The binder covers a patch of helices and loops on a PTS EIIA type-2 domain-containing protein from Erysipelotrichaceae, a surface that mixes charged side chains with exposed hydrophobic ones.

Target sequence: MHFDTKEEILDFMIKKLEAENAVKPGFRKSVYKREKIGSTLLENGVAIPHGMPTEVNKTSIVVATLENPVKWSSHWADLIILLAVPENNANEFESMIIELYSLISNTEIIKTIKNAVHVDELL

Starting minibinder, 69 residues: MKKESRKVVNLLRKDVMLQLLEKLEKKNPEKLDEFEDELFEVYDDARENPKSIEEFKSEAFELYDRLAN

The two are predicted to dock like this:
């Protein structure tokens, strides 16, 4: 898939969650608000956009790998992991972020993900 | 959380900040600008003088309580 902007890729990925009823209508706006207050870019071109837990019906993860990196704040991203974690799983969210960061710090794991996933949803 | 990077902690701090900004906007919108300014000062201090996410939450909630009344 080819995307020109952060907003285009987020729109595409959020639509996948909406289609599965994984999130409530307010989720979309909450994702954009969260990115506006501070980038969710971590390391090695990986961004982890997410929305407000109150707008999530069930834990969901959408993974997109880009052939061409997209501008993400002041840097570039080519692996986007959209997270949706409901309010009752808030402690799981923090643990998930910590584990994910450990994984993406390993360049061989990132290569494996990029080779296996182009625009997919994982749980 | 003994192995997380400062990027992860800063990301989690921003999640807390957004939640509190939205809560104050509903509770006492007249104080929103003051709260935002002070909240970002707490955030900047936590970056310069490292604190756990729990310590940051405590300070941010105390500030919220003071301005929400």
């Amino acid at each position: 898939m080819h995307f020109d902007t952060k907003e285009e890729i987020l729109d595409f990925m959020i639509k996948k969650l909406e289609a599965e009823n994984a999130v409530k209508p307010g989720f979309r706006k909450s994702v954009y608000k969260r990115e506006k207050i501070g980038s969710t870019l971590l390391e090695n071109g990986v961004a982890i956009p997410h929305g407000m837990p109150t707008e999530v019906n069930k834990t969901s993860i959408v993974v997109a790998t880009l052939e061409n990196p997209v501008k993400w704040s002041s840097h570039w991203a080519d692996l986007i992991i959209l997270l949706a974690v409901p309010e009752n799983n808030a402690n799981e969210f923090e643990s998930m972020i910590i584990e994910l960061y450990s994984l993406i710090s390993n360049t061989e794991i990132i290569k494996t993900i990029k080779n296996a996933v182009h625009v997919d949803e994982l749980l | 959380m003994k192995k997380e990077s400062r990027k992860v902690v800063n990301l989690l701090r921003k999640d807390v900040m957004l939640q509190l900004l939205e809560k104050l906007e509903k509770k006492n919108p007249e104080k929103l600008d003051e709260f935002e300014d002070e909240l970002f000062e707490v955030y900047d201090d936590a970056r310069e003088n490292p604190k756990s996410i729990e310590e940051f939450k405590s300070e941010a909630f105390e500030l919220y309580d003071r301005l929400a009344n």

The binder's first helix makes most of the contacts, running from the target's Tyr101 and Ile97, past His50 and Arg34, to Lys33. Each mutant alters the baseline, the best binder so far, and its changes are kept only if it replaces that baseline. All structures and binding effects are computed estimates that await experimental confirmation.

## Mutant 1

Changing lysine 7 to alanine and lysine 14 to leucine is predicted to be affinity-neutral. Ala7 gives up lysine's contact and backbone hydrogen bond with target Leu42. Leu14 loses a hydrogen bond to the backbone of target Ile37 but rests against Arg34, Ile37 and Gly38. The hydrogen bonds may be dispensable, or the new packing may offset them.

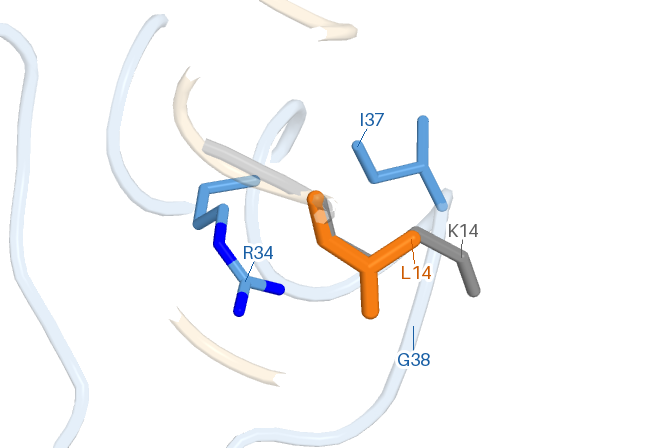
Lysine 14 to leucine beside Arg34, Ile37 and Gly38, with the old side chain gray, the new one orange and target residues blue. Here and below, any dashes link polar atoms that lie close in one sampled model; a bond that most other predictions lack is treated as absent in the text.

## Mutant 2

With lysine 14 to leucine, aspartate 15 to asparagine and phenylalanine 40 to arginine, predicted affinity falls, and the binder cannot be placed reliably. Asp15 normally forms a salt bridge with target Arg34 and a hydrogen bond with His50. Asparagine lacks the charge for that bridge, a plausible cause, although the other changes may contribute.

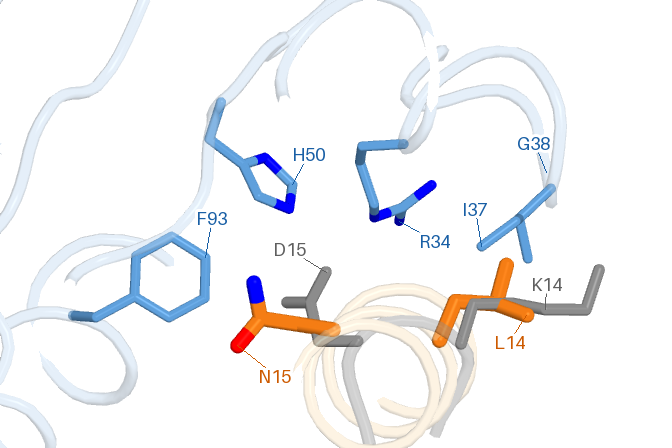
Lysine 14 to leucine and aspartate 15 to asparagine near target Arg34, Ile37 and His50.

## Mutant 3

When glutamate 22 is changed to arginine, predicted binding declines. The binding mode becomes uncertain. Glu22 pairs with target Lys33, so reversing its charge probably turns an attraction into a repulsion.

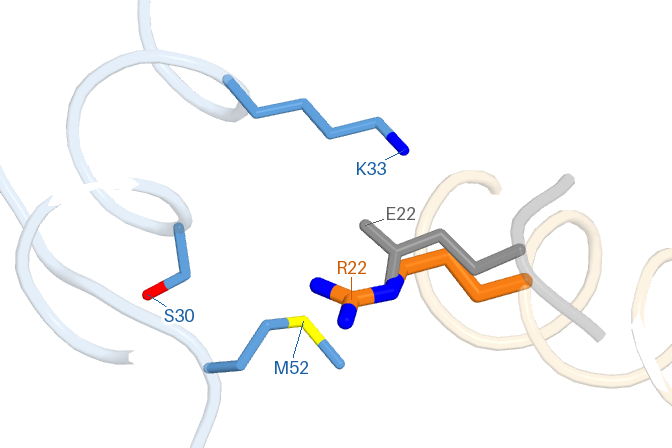
Glutamate 22 to arginine near target Ser30, Lys33 and Met52.

## Mutant 4

Leucine 11 to threonine, with phenylalanine 40 to isoleucine, seems to hurt predicted binding. No dependable complex emerges. Leu11 sits against target Thr40, Ile48 and His50, while the binder's Phe40 has no consistent contact. A shorter, more polar residue at 11 is therefore the likelier culprit.

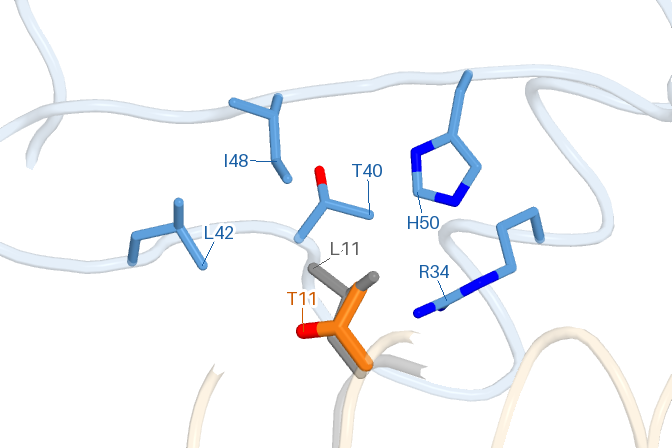
Leucine 11 to threonine among target Thr40, Ile48 and His50.

## Mutant 5

Methionine 1 to leucine is classed as neutral for computed affinity. Neither side chain at this end of the binder engages the target steadily, so little effect is expected.

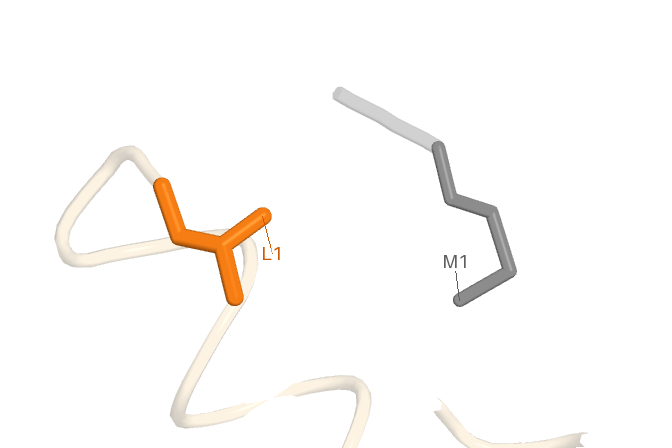
Methionine 1 to leucine, with the old binder laid onto the new pose and no target residue close enough to draw.

## Mutant 6

After lysine 14 to isoleucine and aspartate 15 to tyrosine, predicted affinity is greatly diminished. The model finds no convincing placement. Tyrosine removes the charge facing target Arg34 and may crowd His50, though isoleucine could share the blame.

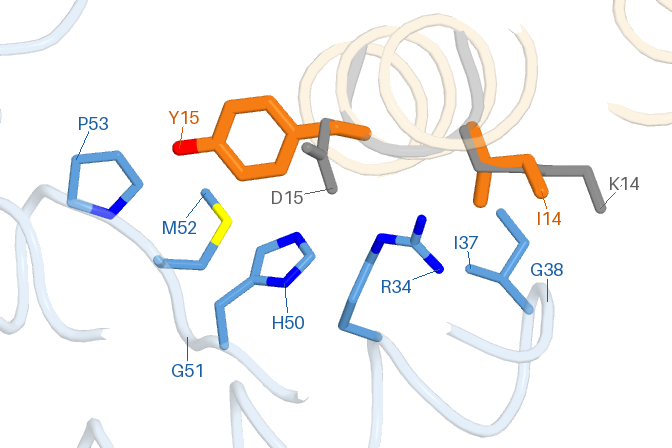
Aspartate 15 to tyrosine and lysine 14 to isoleucine, laid onto the earlier pose near target Arg34, Ile37 and His50.

## Mutant 7

When lysine 7 to glutamate and phenylalanine 40 to methionine are introduced, predicted binding holds steady. Glu7 hydrogen-bonds to target Tyr101 and the backbone of Glu43, but also approaches Glu43's negative charge, and these effects may cancel. Met40 has no lasting target contact.

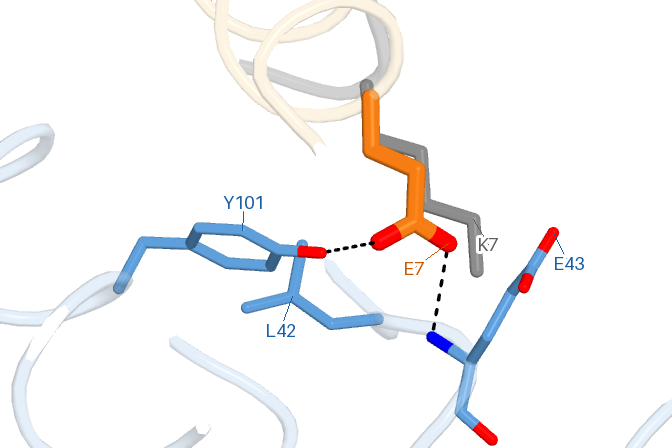
Lysine 7 to glutamate beside target Leu42, Glu43 and Tyr101.

## Mutant 8

Leucine 11 to phenylalanine seems to help predicted binding, and this mutant becomes the baseline. The backbone hydrogen bond to target Arg34 survives, as do contacts with Thr40 and His50. The ring now reaches Leu42 and Ile97, while contact with Ile48 drops out of this model. The larger aromatic side chain probably fills this mostly hydrophobic pocket more completely.

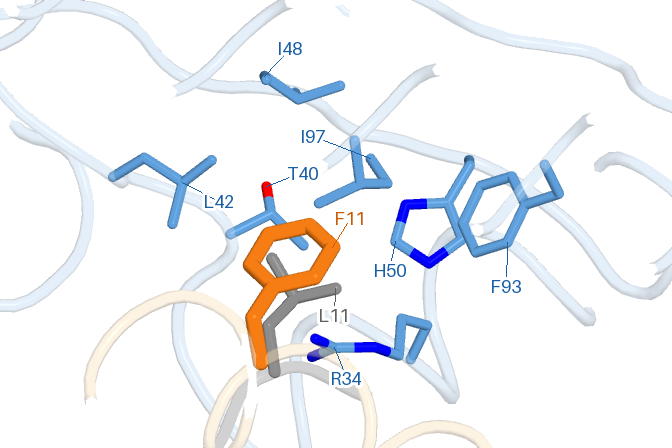
Leucine 11 to phenylalanine among target Thr40, Leu42, Ile48, His50 and Ile97.

## Mutant 9

Aspartate 15 to glutamate is predicted to be strongly affinity-reducing. The complex is no longer well defined, even though the charge is conserved. Asp15 fits among target Arg34, His50 and Phe93, and one extra methylene probably pushes the carboxylate out of position. Length appears to matter as well as charge.

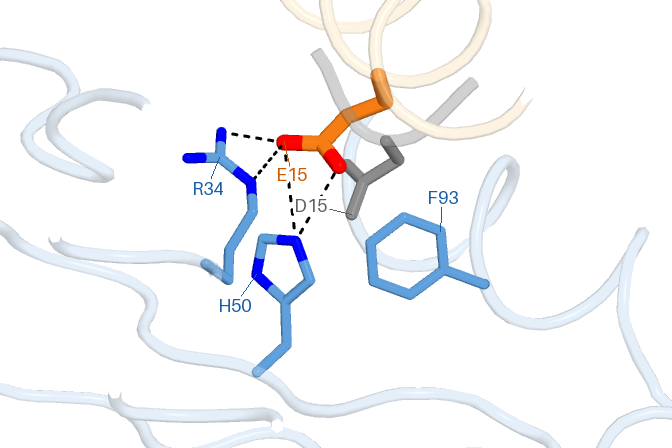
Aspartate 15 to glutamate beside target Arg34, His50 and Phe93.

## Mutant 10

With phenylalanine 11 to asparagine, computed affinity drops far below the baseline. The binder's position becomes unreliable. A small polar amide is presumably a poor substitute for a ring lying against target Leu42 and Ile97.

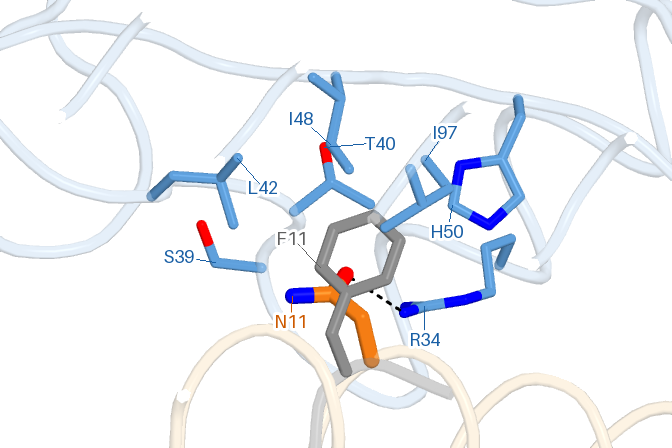
Phenylalanine 11 to asparagine among target Thr40, Leu42, His50 and Ile97.

## Mutant 11

When phenylalanine 11 to methionine, aspartate 15 to lysine and glutamine 19 to isoleucine are combined, predicted binding declines sharply. No trustworthy arrangement remains. Lys15 would bring a positive charge to target Arg34, but the pocket ring and the glutamine touching target Met52 are also gone, so the causes cannot be separated.

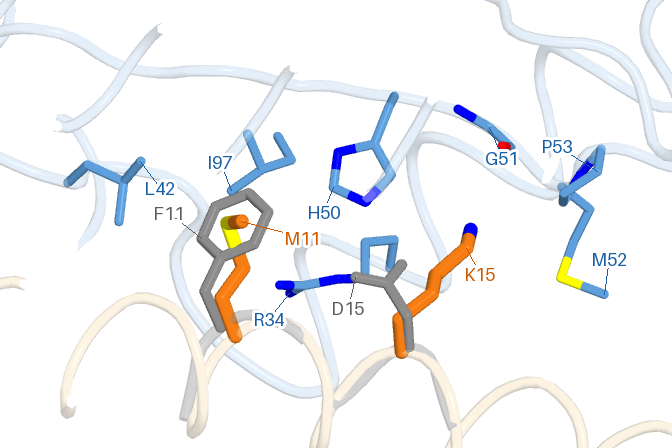
Phenylalanine 11 to methionine and aspartate 15 to lysine, laid onto the earlier pose near target Arg34, Leu42 and His50.

## Mutant 12

Phenylalanine 11 to leucine, with aspartate 15 to glycine, seems to hurt predicted binding badly. The binder has no settled position. Leu11 supported a defined complex in the starting design, which points to glycine: it offers no side chain to target Arg34 or His50 and tends to destabilize helices.

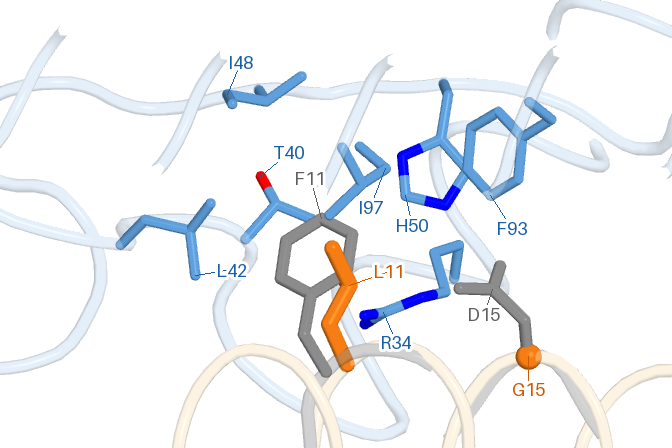
Phenylalanine 11 to leucine and aspartate 15 to glycine, laid onto the earlier pose near target Arg34, His50 and Ile97.

## Mutant 13

Leucine 18 to histidine, with leucine 21 to phenylalanine, is predicted to be affinity-enhancing, and both enter the baseline. His18 keeps leucine's contacts with target Lys33, Arg34 and Met52 and adds Ser30 and Ile37. Phe21 lies against Ile37, which leucine only grazed. The binder's Glu25 also gains a salt bridge to Lys33. Broader coverage of this target helix may explain the gain, but neither change can be credited alone.

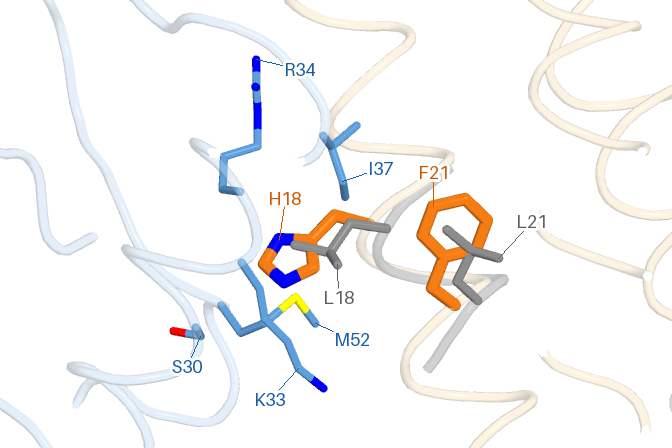
Leucine 18 to histidine and leucine 21 to phenylalanine beside target Ser30, Lys33, Ile37 and Met52.

## Mutant 14

After phenylalanine 11 to leucine, glutamate 25 to glutamine and phenylalanine 40 to methionine, predicted affinity is diminished. Leu11 touches target Ile48 and His50 but misses Thr40, Leu42 and Ile97. Gln25 loses the salt bridge to Lys33, and Met40 loses a contact that Phe40 now makes with target Ile37. Each loss could contribute.

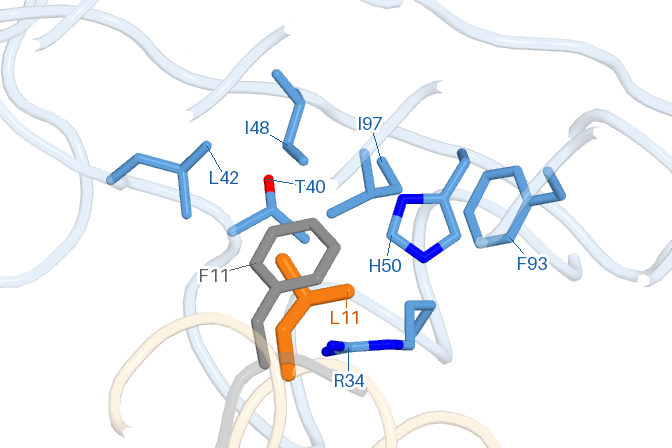
Phenylalanine 11 to leucine among target Leu42, Ile48, His50 and Ile97.

## Mutant 15

When histidine 18 is changed to valine, modelled binding declines. Valine still touches target Arg34 and Ile37 but no longer Ser30, Lys33 or Met52. The short, branched side chain appears unable to span this site.

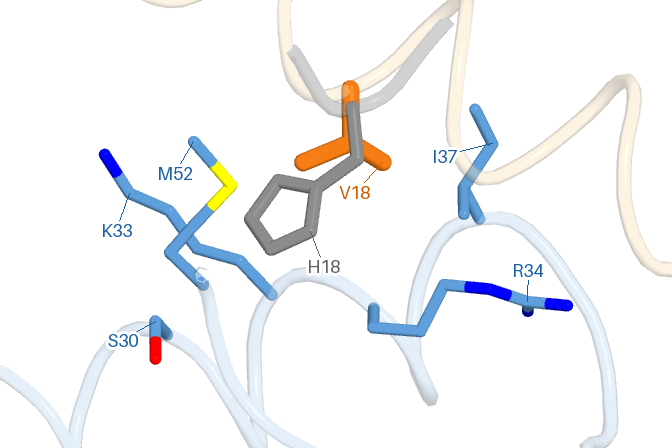
Histidine 18 to valine near target Ser30, Lys33, Arg34, Ile37 and Met52.

## Mutant 16

Lysine 14 to leucine, on its own, seems neutral for predicted binding. Both residues lie against target Arg34, Ile37 and Gly38, suggesting that lysine serves here mainly through its hydrocarbon stem. Lys14 stays.

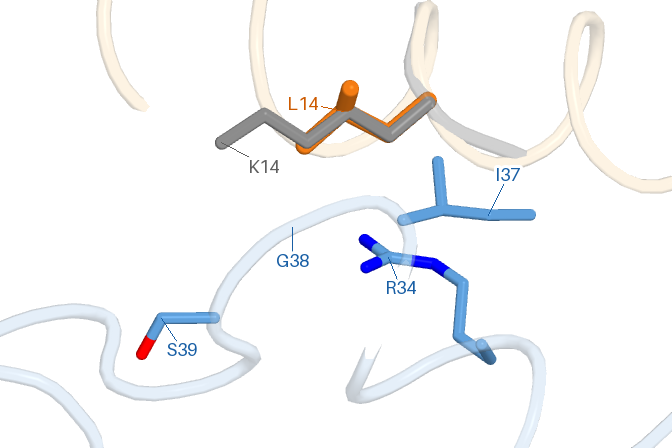
Lysine 14 to leucine beside target Arg34, Ile37 and Gly38.

## Mutant 17

The combination of valine 9 to threonine, glutamate 48 to alanine and proline 50 to arginine is classed as enhancing computed affinity, and all three join the baseline. None of these binder positions contacts the target steadily before or after, so the contacts do not explain the gain.

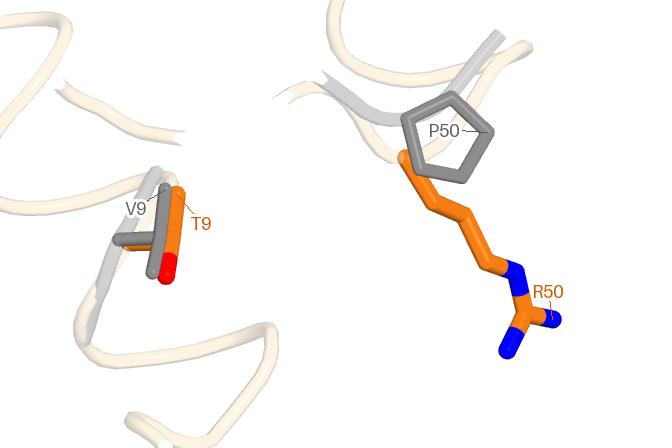
Valine 9 to threonine and proline 50 to arginine, with no target residue close enough to draw.

## Mutant 18

With leucine 12 to tyrosine, predicted affinity is far lower than the baseline's. Leucine nestles against target Glu94 and Ile97, whereas tyrosine only brushes Glu94. The bulky ring may not fit where leucine does.

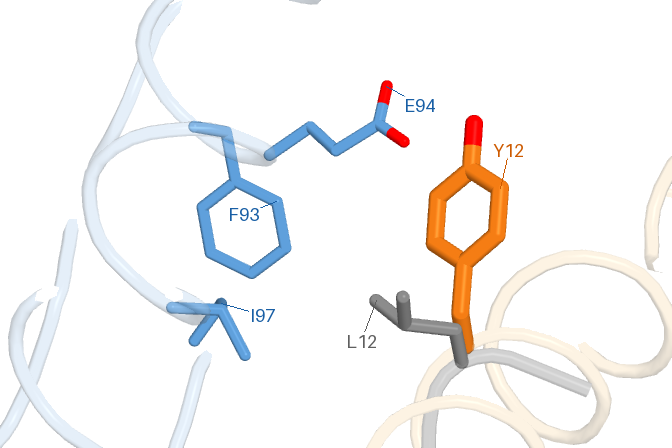
Leucine 12 to tyrosine near target Phe93, Glu94 and Ile97.

## Mutant 19

When glutamate 4 to lysine, phenylalanine 11 to leucine and leucine 12 to glutamine are introduced, predicted binding declines. Lys4 trades contact with target Ile98 for a salt bridge to Glu94, while positions 11 and 12 both lose Ile97 and the binder's Lys7 loses its salt bridge to Glu43. The new ion pair apparently cannot make up for these losses.

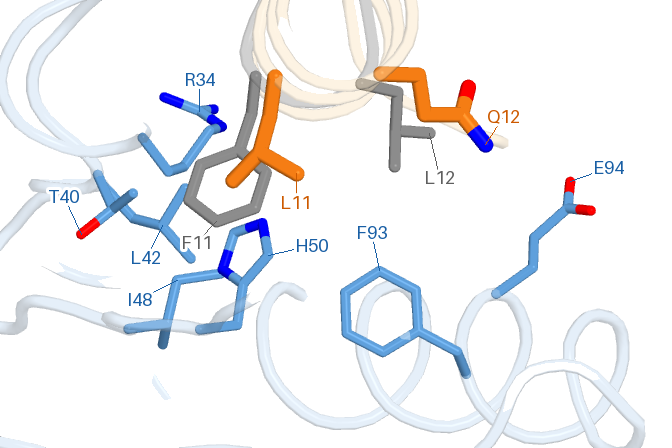
Phenylalanine 11 to leucine and leucine 12 to glutamine near target Leu42, His50 and Glu94.

## What the target favors

The best design is mutant 17, which carries Thr9, Phe11, His18, Phe21, Ala48 and Arg50. Its interface is modelled with confidence, and it is predicted to bind far better than the starting design.

Final sequence: MKKESRKVTNFLRKDVMHQLFEKLEKKNPEKLDEFEDELFEVYDDARANRKSIEEFKSEAFELYDRLAN

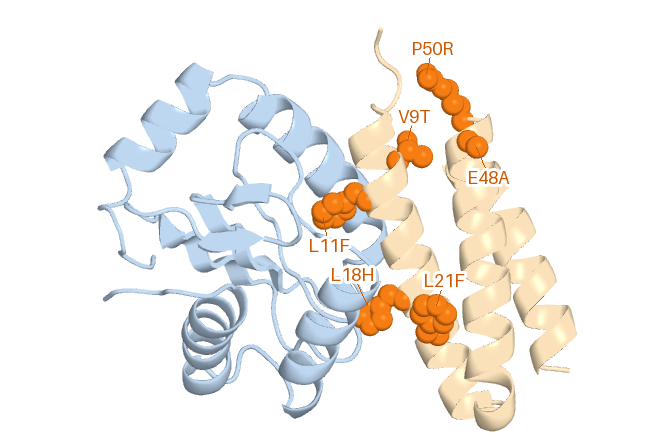
The final complex, with the target pale blue, the binder pale orange and side chains that differ from the start as orange spheres.

The predictions favor a helix anchored by binder positions 11 and 15. Position 11 does best with phenylalanine, in the pocket formed by target Thr40, Leu42, Ile48, His50 and Ile97. Position 15 calls for aspartate facing Arg34 and His50; every mutant that replaces it fares worse, even with glutamate.

Around this core, the models favor leucine at 12 against target Ile97, histidine at 18 together with phenylalanine at 21 over Ile37, and glutamate at 22, and possibly 25, facing Lys33. Positions 1, 7 and 14 appear more tolerant. The predictions argue against small polar residues at 11, tyrosine at 12, valine at 18 and a positive charge at 22.